# Designing an antibody Fv against a DUF2283 domain-containing protein

Target, a DUF2283 domain-containing protein from Micrococcales: MSVPHVAIDTEADAAYVYLVPEIEDDEAAQSLVVEVPGGEITIDLDEEGRVLGFEIVGAAALLRPETLEDAEDVTD

Starting Fv (chains numbered sequentially and prefixed H: and L:, with target residues unprefixed): VH: QVQLQESGPGLVEPSGTLSLTCAVSGGSINIFDYFTWVRQTPGTGLEWIGEIRYRGITNYNPSLKSRVTISVDKSKNQFSLKLSSVIAADTAAYYCARLKSPRYTISYWGQGTLVTVSS VL: DIQMTQSPSSLSASVGDRVSITCRASQNINNYLNWYQQKPGKAPKLLINAATNLQSGVPSRVSGSGSGTDFTLTISSLQSEDFATYYCQQYRNYPHTFGQGTKVEIK

The predicted pose of the binder on its target:
Amino acid sequence: MSVPHVAIDTEADAAYVYLVPEIEDDEAAQSLVVEVPGGEITIDLDEEGRVLGFEIVGAAALLRPETLEDAEDVTD
Amino acid sequence: QVQLQESGPGLVEPSGTLSLTCAVSGGSINIFDYFTWVRQTPGTGLEWIGEIRYRGITNYNPSLKSRVTISVDKSKNQFSLKLSSVIAADTAAYYCARLKSPRYTISYWGQGTLVTVSS
Amino acid sequence: DIQMTQSPSSLSASVGDRVSITCRASQNINNYLNWYQQKPGKAPKLLINAATNLQSGVPSRVSGSGSGTDFTLTISSLQSEDFATYYCQQYRNYPHTFGQGTKVEIK
Repeated sequence: MSVPHVAIDTEADAAYVYLVPEIEDDEAAQSLVVEVPGGEITIDLDEEGRVLGFEIVGAAALLRPETLEDAEDVTD
Repeated sequence: QVQLQESGPGLVEPSGTLSLTCAVSGGSINIFDYFTWVRQTPGTGLEWIGEIRYRGITNYNPSLKSRVTISVDKSKNQFSLKLSSVIAADTAAYYCARLKSPRYTISYWGQGTLVTVSS
Repeated sequence: DIQMTQSPSSLSASVGDRVSITCRASQNINNYLNWYQQKPGKAPKLLINAATNLQSGVPSRVSGSGSGTDFTLTISSLQSEDFATYYCQQYRNYPHTFGQGTKVEIK
């Protein structure tokens, strides 16, 4: 898949913004959580400190409708 | 119908290693998954052991951190718990759980398995 | 660690009674509080997420309230299937911690 790529799970109210095509086992070495009004954003870093992607919890509140509409819906 | 099934030895010798596997069926694991172990005794109640995110990041209860390892095997749709240097106080029912978010909005639980630490 | 204290530890009630269980956190957990029901030999079942959000399939007689440090689970008209042990759990900070449980018994 091309990047950046946004996936959502509407039941979990969560989105993931990939900056790499896929994330392998143990590739995320560190995660930094930022609480914001409406949810939280987690920054995933690899061993070298490069950003792999962002997890957005509270996606309906934190993402604009245009972003949500364009995201890949992976809800079960 | 997503289902979780714990497996592993029900009896472990003191100072040995408790080793459990949780198999996920009825669905594929993905980026939003958090995999959790919880244990329970009548005397101490429910205790969160730790979690591993699909991406490999772990968080462990500090009370167990020196002895616990949680891992995921994406190719087998499984995750695991190892607890080393076990003592009688580690006797408990062990539950695995799959969460779709750190907020527990969607969770799937195994039925639990009793592990006894006895010589 | 955030300590979760439930009250009462047990209670006896009859079908039709209104019961309330309280949970107090040792520090602010916003609304990051779940309630679980557990019957003997079974895994805990999530009833309420984020202090107030009723899970699918949970009857409307069950409700949650509170924020910050003080939380309440209420069953407005107790039914026979509600006799169980109830646990609160905070998930704002690691480690995620549970209350000690409240056993609801038939009178």

All structures and binding outcomes here come from computation, not experiment.

1. H:I31V shortened a CDR-H1 residue that rested against Y16 and Y18 on a target strand. Predicted binding was essentially unchanged, and the starting design remained the running best. Valine reached both tyrosines, so the extra methyl group seemed dispensable.

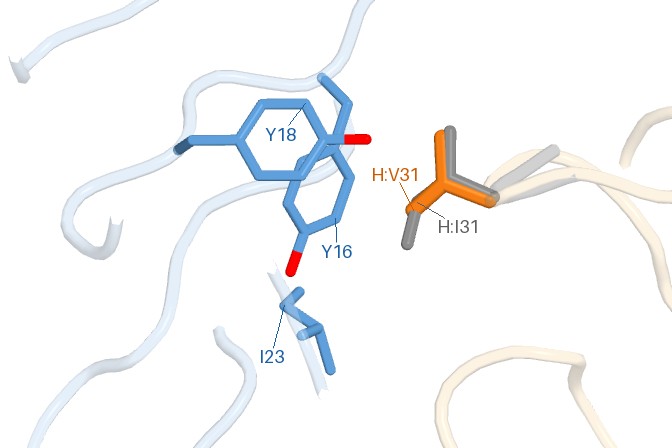
H:I31V near Y16, Y18 and I23, with the old side chain gray, the new one orange and target residues blue. Each close-up shows one of several predicted models, with close polar atoms joined by dashes; the text goes by what most predictions agree on, which may be fewer bonds.

2. H:F32G removed a CDR-H1 ring nestled among A7, I8, D9, A14, A15, Y16 and V74. The modelled interface deteriorated sharply. Glycine only grazed E55 and V57, the pose shifted, and framework residue H:K74 lost its salt bridge to D25. The ring had probably anchored the Fv in this largely nonpolar patch.

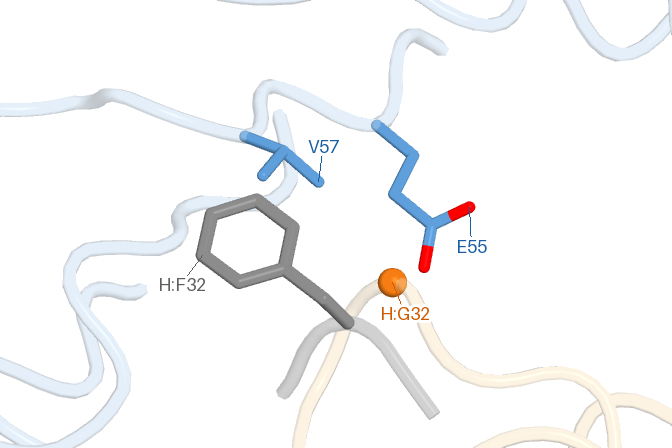
H:F32G near E55 and V57, with the old binder laid onto the new pose.

3. H:P102R replaced a CDR-H3 proline that touched V57. The design came out far ahead in the prediction and became the running best. Arginine lay against V33 and E40, formed a salt bridge with E40 and made a backbone hydrogen bond to E55. Hydrogen bonds also appeared from H:T105 to the A12 backbone and from L:N30 to E35. A long cation likely suited these acidic strands, while losing proline freed a backbone NH.

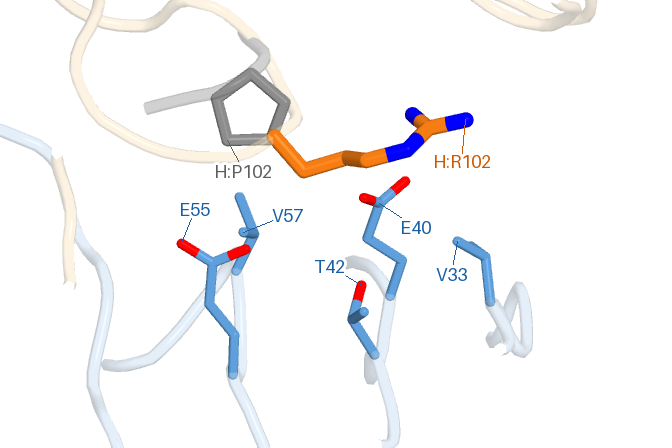
H:P102R with V33, E40, T42, E55 and V57.

4. H:F32R + H:T105V + H:I106N changed the CDR-H1 ring and two CDR-H3 residues: H:T105, hydrogen-bonded to A12, and H:I106, against E11 and A12. This was expected to be a much weaker binder. Arginine kept only Y16, valine lost contact, and asparagine hydrogen-bonded to the E11 backbone. Losing the ring was a plausible cause, though the other mutations may have contributed.

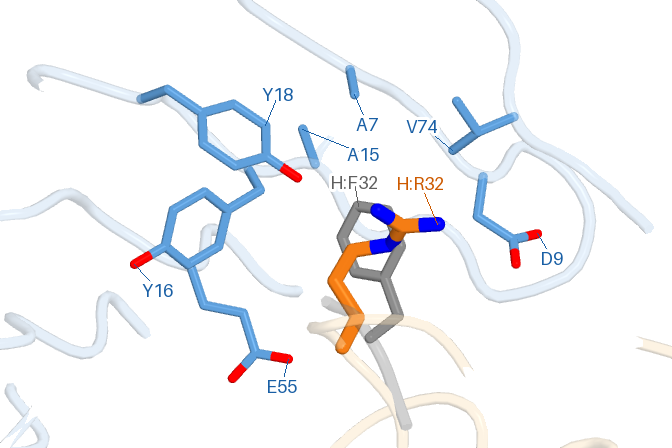
H:F32R with A7, D9, A15, Y16 and V74.

5. H:I31F put a ring in place of the isoleucine against Y16 and Y18. The mutation was predicted to weaken binding greatly. Phenylalanine kept only Y16, H:F32 lost A7 and I8, and H:Y34 lost its hydrogen bond to E55. Although H:S28 and H:N30 gained hydrogen bonds, the extra bulk apparently unseated the neighboring anchor.

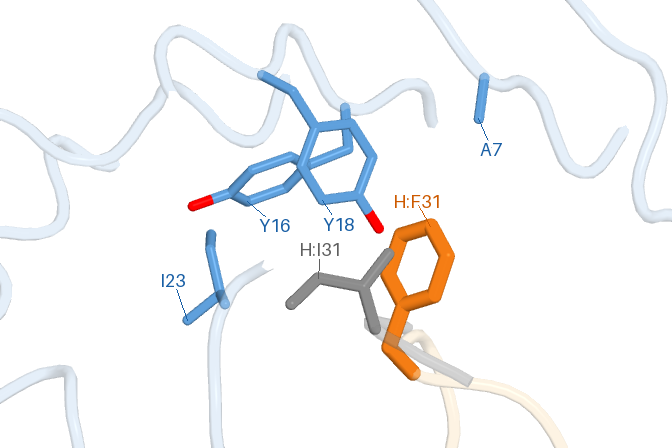
H:I31F with A7, Y16, Y18 and I23.

6. H:F32A + H:S101A + L:R92I altered the anchoring ring, a CDR-H3 serine at the fringe of the interface, and a CDR-L3 arginine paired with E35. The design fell far behind in the prediction. H:A32 touched only D9, H:A101 met V57, and L:I92 no longer engaged the target. Both the vacated patch and the lost salt bridge could have mattered.

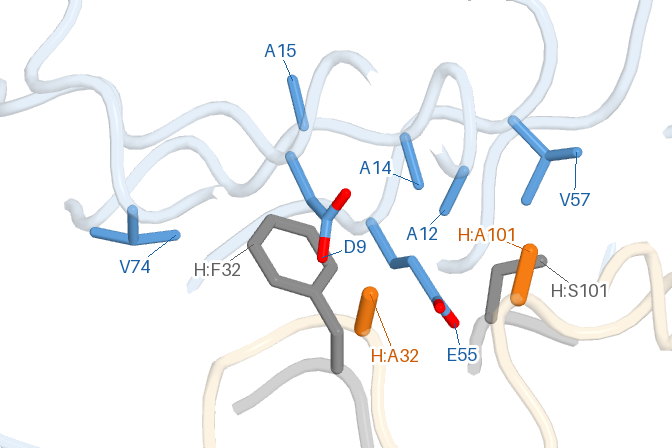
H:F32A + H:S101A with D9, A12, A14, E55, V57 and V74.

7. H:I106L swapped the residue against E11 and A12 for its isomer. The modelled interface was about as good as before, and the running best stood. Leucine retained E11 but not A12, and the H:T105 hydrogen bond disappeared, suggesting some tolerance along this target loop.

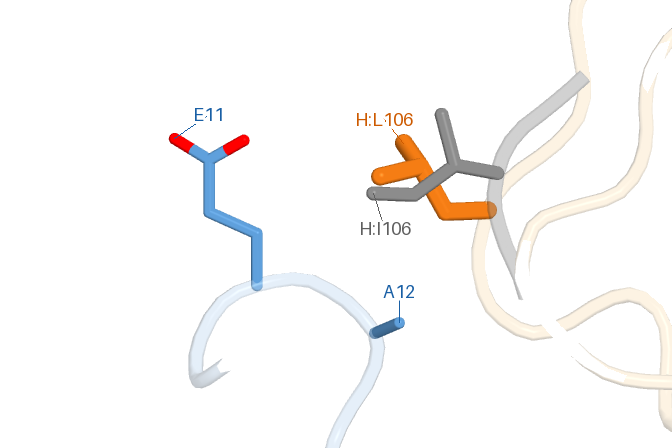
H:I106L beside E11 and A12.

8. H:I31V + H:R103M + H:Y104I combined the earlier valine with two CDR-H3 mutations. H:R103 had touched V57 and formed a salt bridge with E40, while H:Y104 had no persistent contact. The modelled interface improved, making this the running best. Methionine lay against G39, E40 and V57, valine kept Y16, and H:I104 stayed clear of the target. With H:R102 already pairing with E40, a second cation may have been unnecessary, but neither CDR-H3 mutation was tested alone.

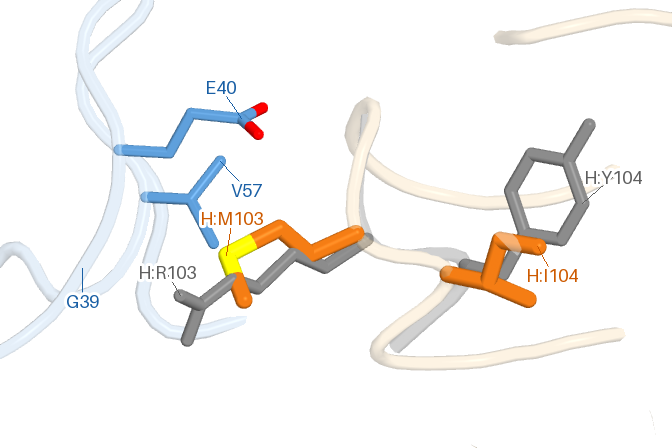
H:R103M + H:Y104I with G39, E40 and V57.

9. H:R102N + H:M103F + L:Y32R changed three residues touching E40, including a CDR-L1 tyrosine that hydrogen-bonded to it and also contacted E35. The combination was predicted to weaken binding substantially. Asparagine offered just a hydrogen bond to E40, and phenylalanine kept E40 and V57. L:R32 formed salt bridges with E35 and E40, but these perhaps could not replace the reach of H:R102 from V33 to E55.

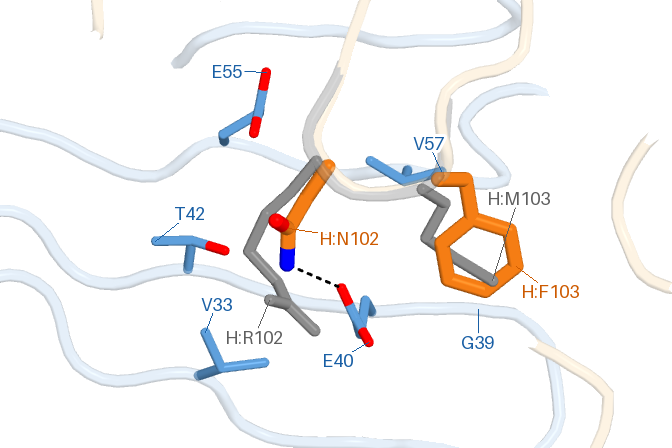
H:R102N + H:M103F with V33, G39, E40, E55 and V57.

10. H:N30L + H:Y34R + H:T105Y replaced a CDR-H1 asparagine that brushed V74 and the residues hydrogen-bonded to E55 and A12. The result came out far behind in the prediction. Leucine met D76, arginine paired with E55, and tyrosine touched A12 without the hydrogen bond. H:R102 also lost its backbone bond to E55, so the added charge may have disrupted an existing network.

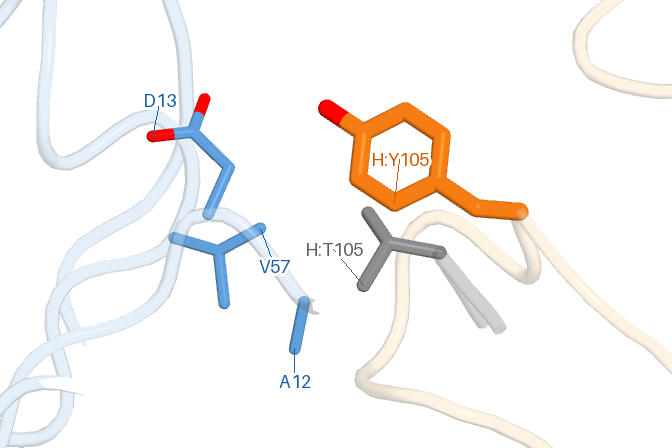
H:T105Y with A12, D13 and V57.

11. H:R53W + H:R55N + H:R102S removed three arginines. In CDR-H2, H:R53 had engaged S31 and D44, and H:R55 had engaged I23 and D25; H:R102 had paired with E40. A much weaker binder was expected from this design. Tryptophan lay against S31 and T42, asparagine touched A28, and serine hydrogen-bonded to E40 and E55. Giving up three salt bridges on so acidic a surface was probably costly.

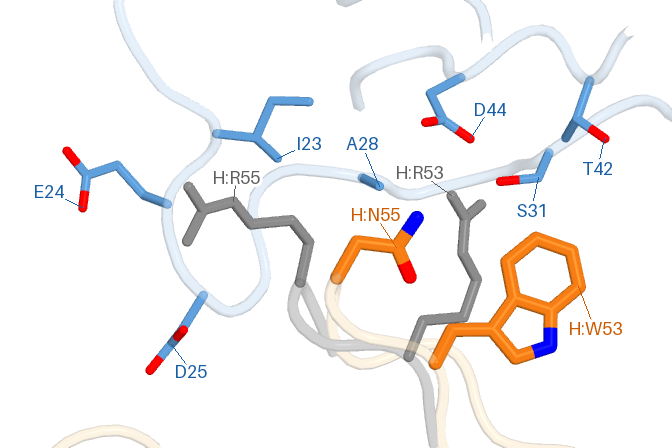
H:R55N + H:R53W with I23, D25, A28, S31, T42 and D44.

12. H:I106P placed proline at the position touching E11 and A12. The modelled interface deteriorated. Proline kept both contacts, but H:T105 lost A12 entirely and H:M103 lost G39. Leucine had shed the H:T105 hydrogen bond without penalty, so proline's constraint on the loop backbone seemed the likelier cause.

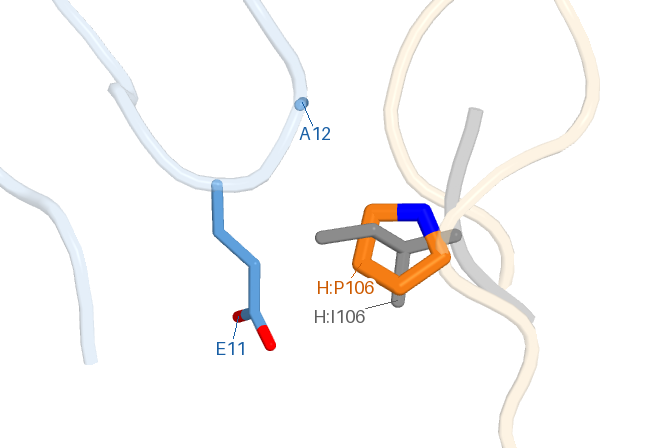
H:I106P beside E11 and A12.

13. H:Y34F + H:R55P + H:R98K removed the hydroxyl bonded to E55, replaced the arginine at I23 and D25, and changed a CDR-H3 arginine paired with D76. Together they were predicted to weaken binding severely. Phenylalanine lost contact, proline lay along D26 to A28, and lysine preserved the D76 salt bridge. The H:R102 bond to E55 and the H:K74 bridge to D25 also vanished, suggesting damage around both acids.

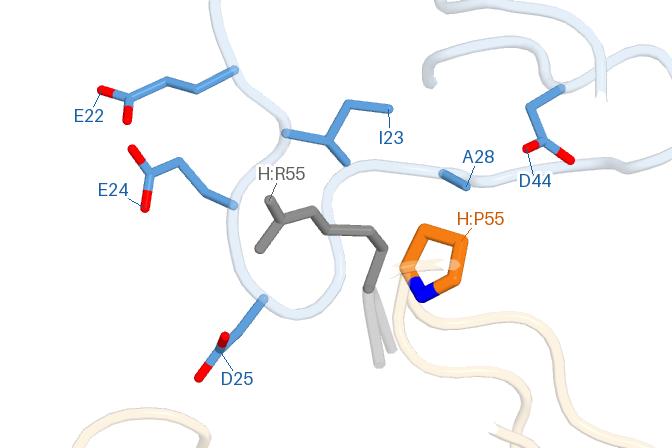
H:R55P with I23, E24, D25, A28 and D44.

14. H:F32D put a carboxylate where the ring met A7 to D9, A14 to Y16 and V74. The design trailed far behind in the prediction. The Fv adopted a different pose, with aspartate only skimming A12, A14, E55 and V57. It could not fill the patch and was probably repelled by nearby acids.

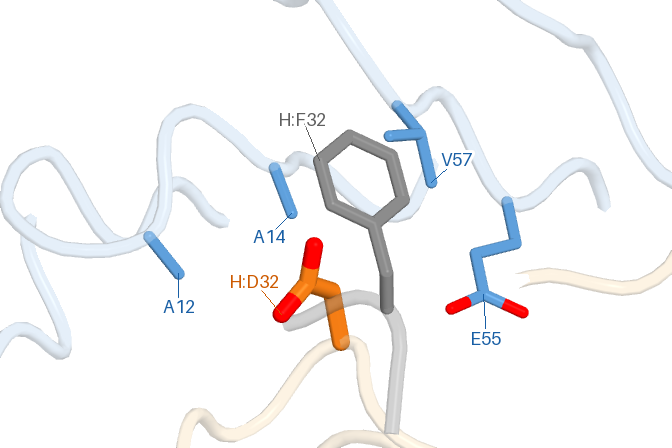
H:F32D near A12, A14, E55 and V57, with the old binder laid onto the new pose.

15. H:I29L + H:R53N + H:M103A changed a noncontacting CDR-H1 residue, the arginine at S31 and D44, and the methionine against G39, E40 and V57. The design was expected to be a stronger binder and became the running best. H:L29 and H:N53 made no lasting contact, and alanine kept only V57. H:R55 left I23 and D25 to lie against Y16 and form a salt bridge with D44. Removing its charged neighbor may have allowed that move, though no single mutation could be credited.

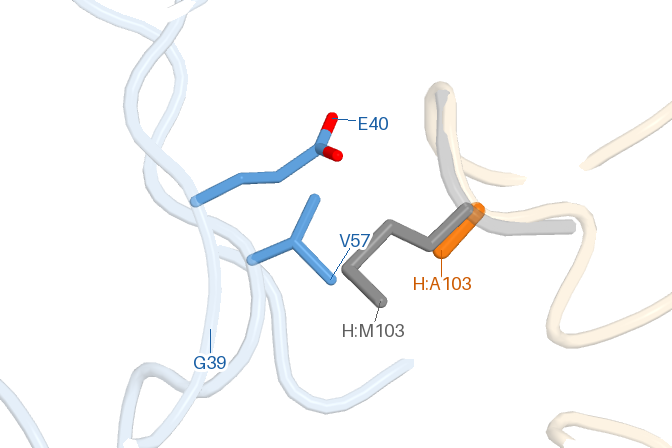
H:M103A with G39, E40 and V57.

16. H:N30S shortened the asparagine that brushed V74. Predicted binding hardly moved, and the running best was retained. Serine made no persistent contact, consistent with a peripheral position, and new salt bridges from H:K100 to D9 and D76 brought no evident gain.

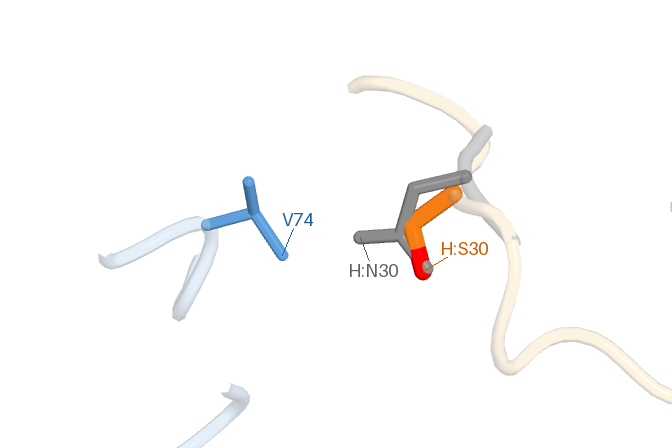
H:N30S near V74.

Design 15 was the best overall, far ahead of the start in the prediction and with a confidently modelled interface. It carried H:I29L + H:I31V + H:R53N + H:P102R + H:R103A + H:Y104I.

Final sequence: VH: QVQLQESGPGLVEPSGTLSLTCAVSGGSLNVFDYFTWVRQTPGTGLEWIGEINYRGITNYNPSLKSRVTISVDKSKNQFSLKLSSVIAADTAAYYCARLKSRAITISYWGQGTLVTVSS VL: DIQMTQSPSSLSASVGDRVSITCRASQNINNYLNWYQQKPGKAPKLLINAATNLQSGVPSRVSGSGSGTDFTLTISSLQSEDFATYYCQQYRNYPHTFGQGTKVEIK

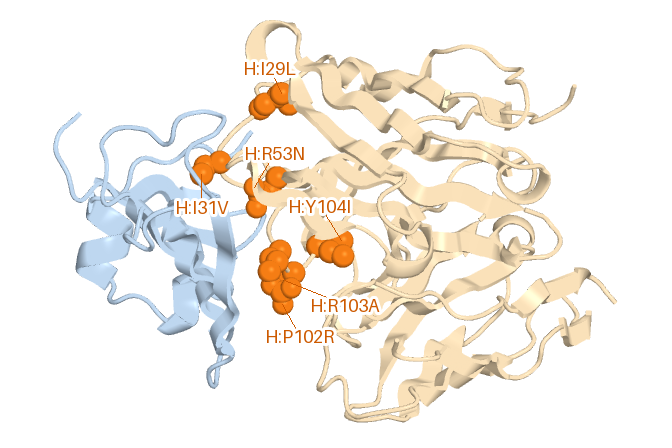
The final complex, with the target pale blue, the binder pale orange and side chains that differ from the start as orange spheres.

The predictions favored an aromatic anchor supported by well-placed cations. H:F32 filled the patch around A14 to Y16, with a compact valine or isoleucine beside it at H:31. H:R102, reaching V33, E40 and E55, gave the only gain traced to one mutation. The best design also kept H:R55 at D44 and E55, H:Y34 at E55, H:T105 at A12 and L:R92 at E35, although these were changed only in combinations. Isoleucine or leucine served at H:106, and a small nonpolar residue sufficed at H:103.

The predictions argued against small or charged residues at H:32, a ring at H:31 and proline at H:102 or H:106. Despite the target's acidity, placement seemed to matter more than total positive charge, since designs that gave up arginine at H:53 or H:103 could still come out ahead.